User: A lone tryptophan marks the site on my target, a Roadblock/LAMTOR2 domain-containing protein from Candida/Metschnikowiaceae. What would suit this surface in a 73-residue minibinder?

Target: MLQPKHISKTLSQVLSLAGQGPISASLLSKKGLPLATVLVPNLDISSDNLKVFSLLAINAFHQQTKAKSADLDDWAVMDVDGNLRTMVKRFSTEGGPKNLMYVVIFYLSGYEDGKAKAQLDVLTETLENELQGYVAA

Starting binder: QEEDEERRRERRRRRRRFRIKIDFNRDDLARRISRVVEELRADGDDEWAREVLQAFKRVQKKFVRFLRALKRQ

In silico complex, binder last:
Amino acid sequence: MLQPKHISKTLSQVLSLAGQGPISASLLSKKGLPLATVLVPNLDISSDNLKVFSLLAINAFHQQTKAKSADLDDWAVMDVDGNLRTMVKRFSTEGGPKNLMYVVIFYLSGYEDGKAKAQLDVLTETLENELQGYVAA
Amino acid sequence: QEEDEERRRERRRRRRRFRIKIDFNRDDLARRISRVVEELRADGDDEWAREVLQAFKRVQKKFVRFLRALKRQ
Repeated sequence: MLQPKHISKTLSQVLSLAGQGPISASLLSKKGLPLATVLVPNLDISSDNLKVFSLLAINAFHQQTKAKSADLDDWAVMDVDGNLRTMVKRFSTEGGPKNLMYVVIFYLSGYEDGKAKAQLDVLTETLENELQGYVAA
Repeated sequence: QEEDEERRRERRRRRRRFRIKIDFNRDDLARRISRVVEELRADGDDEWAREVLQAFKRVQKKFVRFLRALKRQ
């Protein structure tokens, strides 16, 4: 069972002021449903916007997977209109492909992808450890 | 030990090589959302597909303004 306040606290660790790091982070089910989402305080983002952004990020990941072999990366980045970048990483809660989940971060295009990736890697590793054994219905 | 670090460095290099660009205009966004909806329906996720489509319809007029507002922060 998810512990929403604990997951939100973990996700919040990567948030920063706009332009200095991720402005949003989300944990998604394998179907792309937002299970937990955190935002920097000054953003007025509706749940509808978050659903659309999250699925666009997963769609970008799936397009990469379809176009390439099985040894492709477990992450992808999407650049929206030169302003917003969305980075998504897939992980598994029990090993194997049946229990896949995603972590998505959003950041402004002025922030370096390498720094965003390092933050996403740490965040995903932390969530993977915290969610070990979790199975989504 | 050195092999483990080289393996990690190789995975990091592969992890940085892929980027997808999306032109954020109304037609491109609608096309991508339609593709997502179709994929969800093909996987049997009709309820989620409907929810995504409804979410998009509710926000599509404000979507461009929202991204422009992020740019000014």

Expert: We can compare each candidate with the incumbent, the best design so far. Every structure and effect on binding here comes from computation, not experiment.

User: Would leucine in place of the binder's Phe18 hurt its grip?

Expert: No, predicted binding holds steady. Neither version of this loop gives a reliable placement on the target, so the start remains the incumbent.

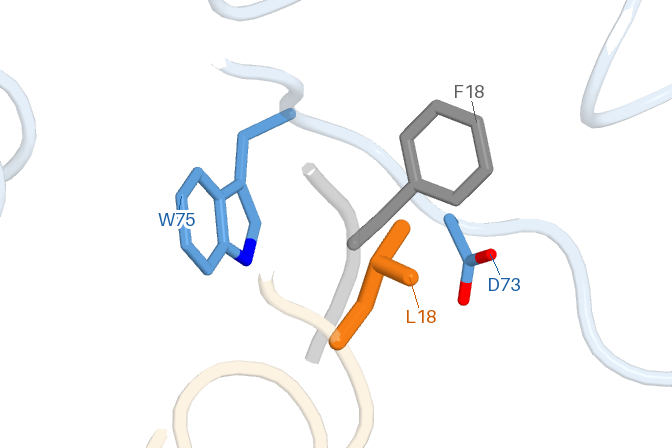
Leucine (orange) in place of Phe18 (gray, overlaid from the old binder), with target Asp73 and Trp75 (blue). Here and below, any dashes link polar atoms that lie close in one sampled model; the discussion ignores those that don't recur across predictions.

User: Would phenylalanine in place of Arg19 make a stronger or weaker candidate?

Expert: Far stronger, by prediction, and it becomes the incumbent. The binder now docks convincingly, with this loop residue against target Val77, Asp79 and Arg85. An uncharged ring plausibly covers the valine without repelling that arginine.

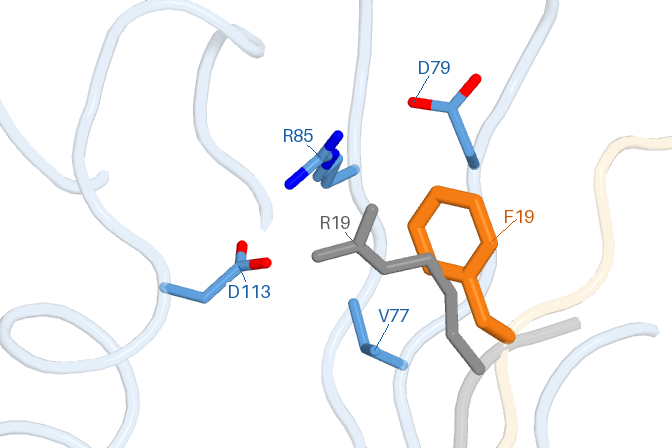
Phenylalanine in place of Arg19, with target Val77, Asp79 and Arg85.

User: Histidine in place of Arg13, lysine of Arg17, methionine of Phe66 and phenylalanine of Leu67: good idea or bad?

Expert: Bad; modelled binding drops. In the first helix, position 13 has no lasting contact either way, while Lys17 loses arginine's contact with target Trp75 and salt bridge to Asp113. In the third, Met66 gives up target Ile45 and Leu84, though Phe67 adds Val80 and Asn83. No single swap can take the blame.

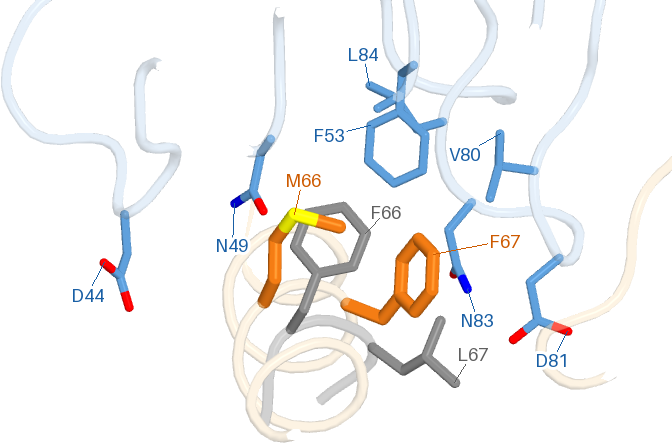
Methionine in place of Phe66 and phenylalanine in place of Leu67, with target Phe53, Val80 and Leu84.

User: If I skip alanine in place of Val59, do I miss a better binder?

Expert: No, computed binding declines. This third-helix position keeps target Asp48 and Asn49 but loses Val52, suggesting alanine is too short to fill the space.

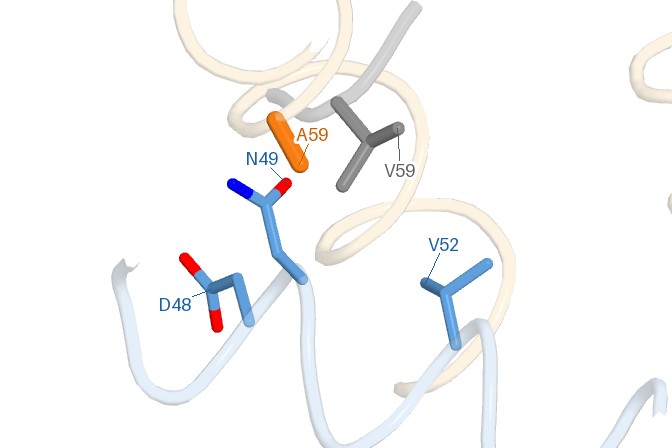
Alanine in place of Val59, with target Asp48, Asn49 and Val52.

User: What would you expect from arginine in place of Kit's Lys71?

Expert: Probably nothing. This third-helix residue trades contact with target Asn83 for a salt bridge to Asp81, with no predicted net gain. Lysine stays.

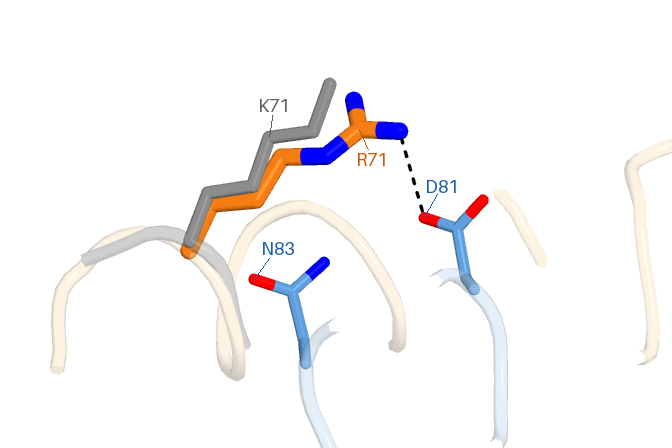
Arginine in place of Lys71, with target Asp81 and Asn83.

User: Say we put leucine in place of Phe18, now beside Phe19. Gain, loss or no real change?

Expert: A predicted loss. The loop keeps its backbone hydrogen bond to target Val77 and still meets Gln64, but exchanges Ala76 for Asp73, perhaps a poorer neighbour for a nonpolar side chain.

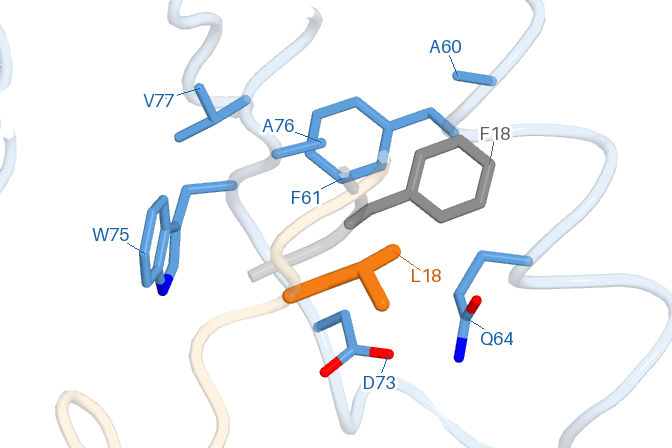
Leucine in place of Phe18, with target Gln64, Asp73, Ala76 and Val77.

User: Would tyrosine in place of Ala69 hurt the grip?

Expert: No, it is predicted to improve it greatly, and it joins the incumbent. Alanine, late in the third helix, only grazes Asp44 in a target loop. Tyrosine lies against that residue and hydrogen-bonds to its backbone, so reach and a polar tip probably both help.

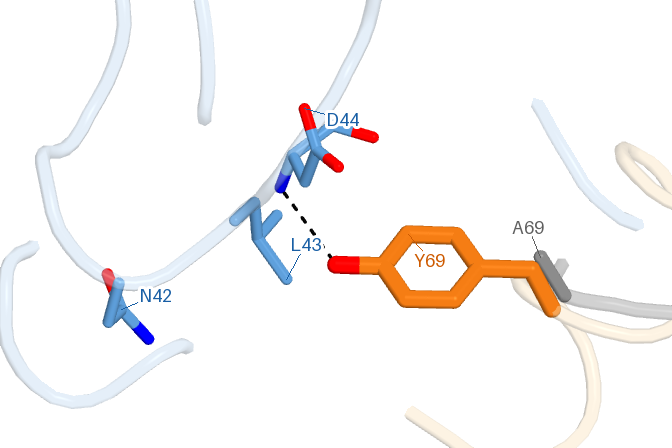
Tyrosine in place of Ala69, with target Asn42, Leu43 and Asp44.

User: Stronger or weaker with tryptophan in place of both Arg16 and Phe24, serine of Glu51 and leucine of Tyr69?

Expert: Far weaker in the prediction, with no dependable docking left. In the incumbent, Arg16 brushes target Trp75, strand residue Phe24 meets target Val80 and Asp81, and Glu51, in the third helix, has no steady partner. Leucine cannot make Tyr69's side-chain hydrogen bond, but any of these swaps could contribute.

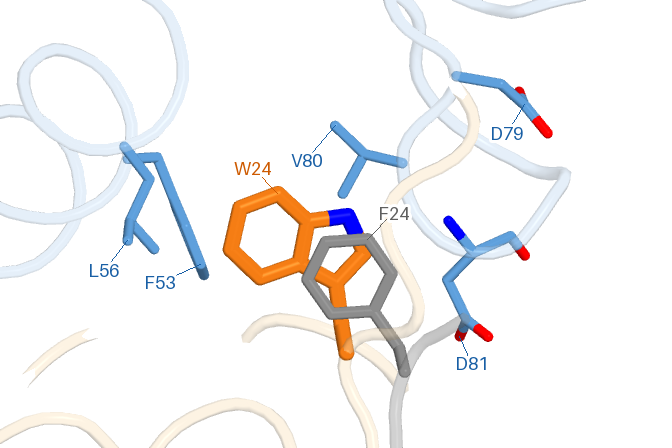
Tryptophan in place of Phe24, with target Phe53, Val80 and Asp81.

User: Isoleucine in place of Phe24: good idea or bad?

Expert: Neither; computed binding holds steady, so the incumbent stays. The residue leaves target Val80 and Asp81 for Met78 and a backbone hydrogen bond with Asp79. Isoleucine suits strands, but neighbouring contacts shift too, and the changes seem to cancel.

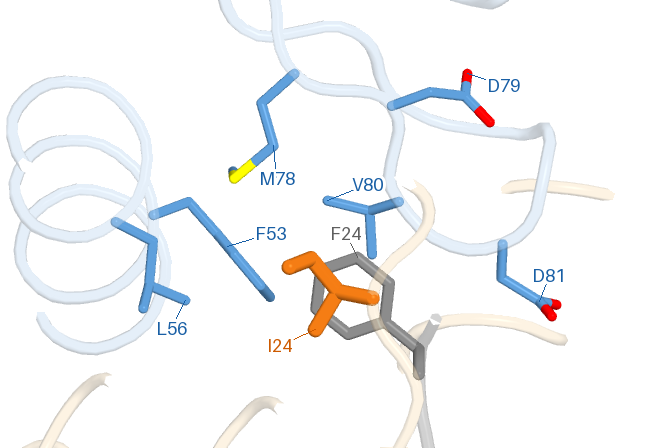
Isoleucine in place of Phe24, with target Met78, Asp79, Val80 and Asp81.

User: Would dropping arginine in place of Phe66 from the panel cost me a better binder?

Expert: No, drop it; predicted binding falls sharply. The ring nestles among target Ile45, Asn49, Phe53 and Leu84. Arginine instead forms a salt bridge with target Asp44, and binder Tyr69 loses its hydrogen bond there. A charge pair apparently cannot replace that largely hydrophobic fit.

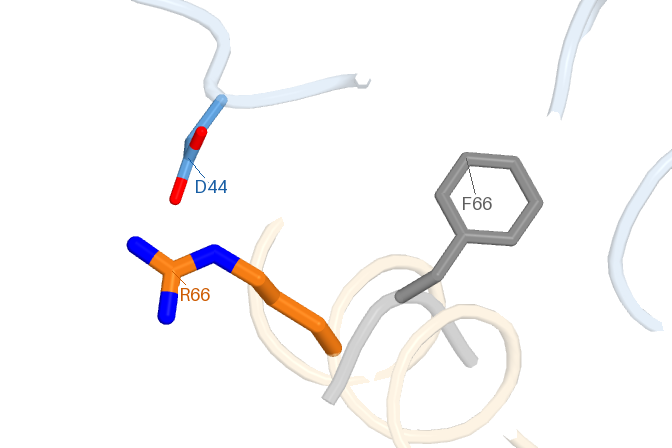
Arginine in place of Phe66, old binder overlaid, with target Asp44.

User: What should alanine in place of Val59 do now that Tyr69 is present?

Expert: Weaken binding greatly, the prediction says. Target Val52 again slips out of reach. Elsewhere, despite some new contacts, binder Ile20 loses its backbone bond to target Asp79 and binder Trp48 leaves target Leu55, hinting that valine helps seat the wider interface.

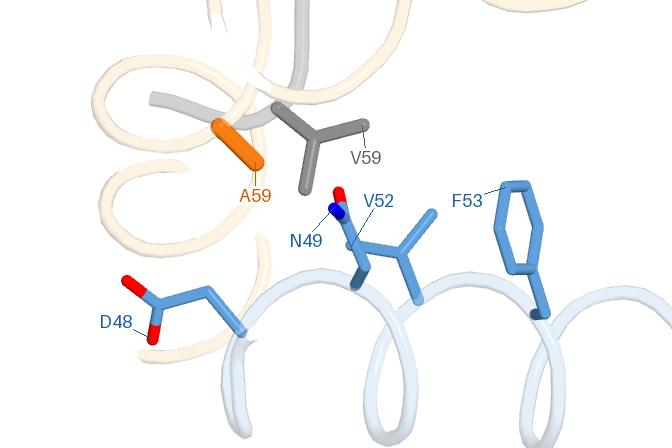
Alanine in place of Val59, with target Asp48, Asn49, Val52 and Phe53.

User: Say we engineer valine in place of both Ile20 and Ile22, histidine of Phe24 and methionine of Gln73. Gain, loss or no real change?

Expert: No real change is predicted, so none is kept. Along the strand, Val20 adds target Met78, and Val22 adds target Val80 plus backbone bonds to Asp79 and Asp81. His24 hydrogen-bonds to target Asp81 but loses Val80, while terminal Met73 adds target Leu108. The contacts don't explain why these additions bring no benefit.

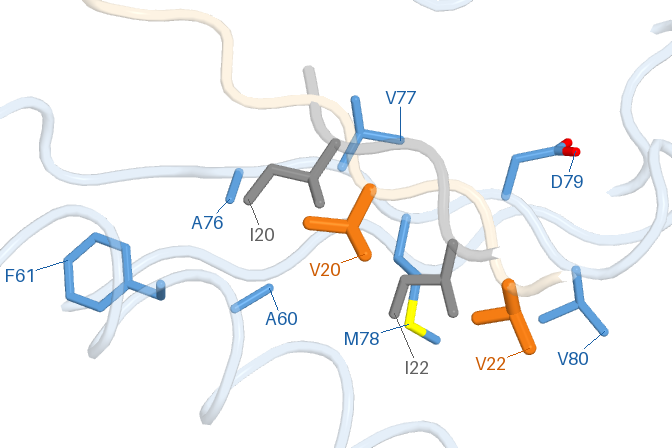
Valine in place of Ile20 and Ile22, with target Ala60, Met78 and Val80.

User: Would leucine in place of Val59 hurt the grip?

Expert: Yes, it is expected to weaken binding. Leucine keeps target Asn49 and Val52 but trades Asp48 for Phe53, which binder Phe63 stops touching. Since alanine also fares worse, this spot seems sized for valine.

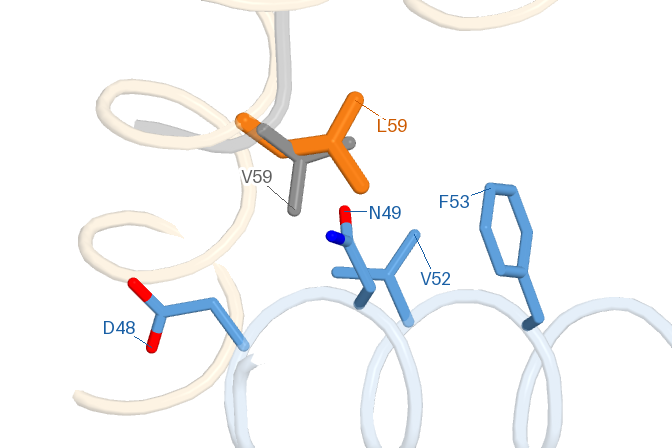
Leucine in place of Val59, with target Asp48, Val52 and Phe53.

User: Is phenylalanine in place of Leu67, alone, a stronger or weaker candidate?

Expert: Neither; it is modelled as equivalent, and leucine stays. The ring keeps target Asp81 and adds Phe53 and Val80, perhaps offset by the binder's second helix losing contacts with target Val52 and Leu55.

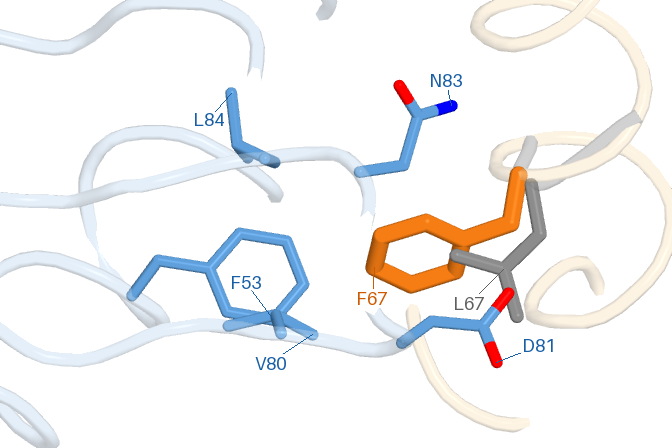
Phenylalanine in place of Leu67, with target Phe53, Val80 and Asp81.

User: Asparagine in place of Phe18, arginine of Lys21, isoleucine of Phe24 and methionine of Phe63: good idea or bad?

Expert: Good; predicted affinity rises, and all four enter the incumbent. Asn18 gives up target Gln64, Leu72 and Ala76 and merely skims Asp73. Where Lys21 hardly reaches target Asp79, Arg21 lies across Val77, Asp79 and Arg85 and forms a salt bridge with Asp113, despite Arg85's like charge. Ile24 meets target Met78 and makes backbone bonds to Asp79 and Asp81. Met63, in the third helix, keeps target Phe53 but loses Val80.

The strand pairing appears to slide, as binder Ile22 takes over Ile20's backbone bond to target Val77. That might make Phe18 dispensable here, but credit belongs to the combination.

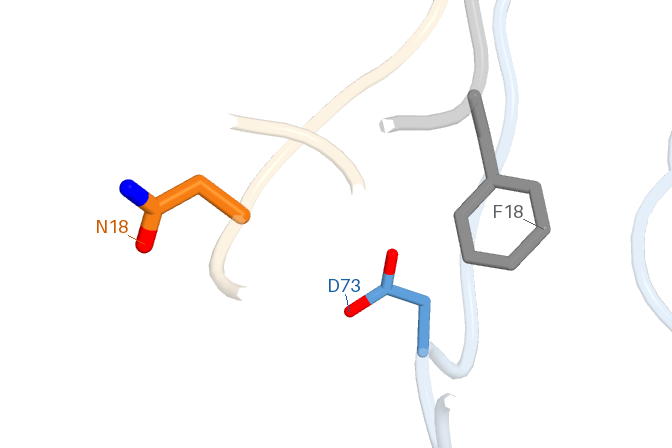
Asparagine in place of Phe18, old binder overlaid, with target Asp73.

User: If I leave out glutamate in place of Arg17, do I miss a better binder?

Expert: No, predicted binding is about the same. In this incumbent, neither side chain steadily engages the target from the first helix, which may be why reversing the charge matters little. Arginine stays.

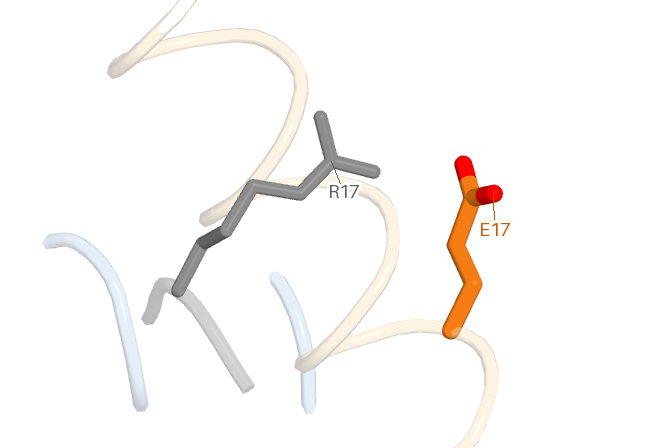
Glutamate in place of Arg17, old binder overlaid, with no target residue near enough to draw.

User: Which design comes out best, and what does this target want?

Expert: The best carries Asn18, Phe19, Arg21, Ile24, Met63 and Tyr69, and is predicted to bind far better than the start.

Its sequence: QEEDEERRRERRRRRRRNFIRIDINRDDLARRISRVVEELRADGDDEWAREVLQAFKRVQKKMVRFLRYLKRQ

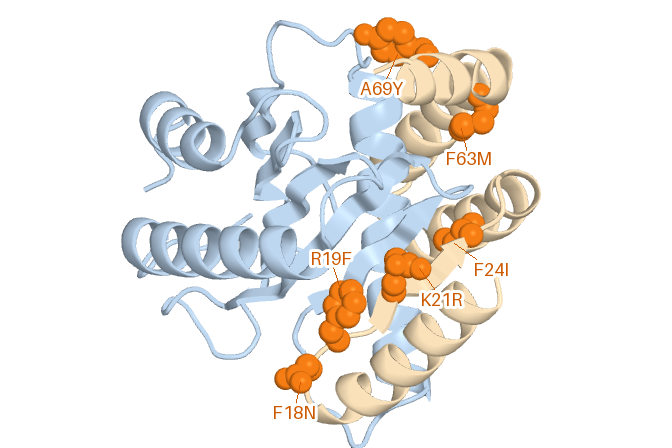
The whole complex, target pale blue and binder pale orange, with side chains changed from the start as orange spheres.

The predictions favor a binder strand that pairs through Ile22 and Ile24 with the backbone of target Val77, Asp79 and Asp81. Beside it, they favor an aromatic ring at binder position 19, against target Trp75 and Val77. Arginine at 21 reaches target Asp113, though its benefit is seen only in combination.

On the binder's third helix, they favor valine at 59 against target Val52, phenylalanine at 66 among target Ile45, Phe53 and Leu84, and tyrosine at 69 bonding to the backbone of target Asp44. They argue against shrinking or enlarging Val59, putting a positive charge at 66, or assuming that an extra contact or salt bridge improves a design.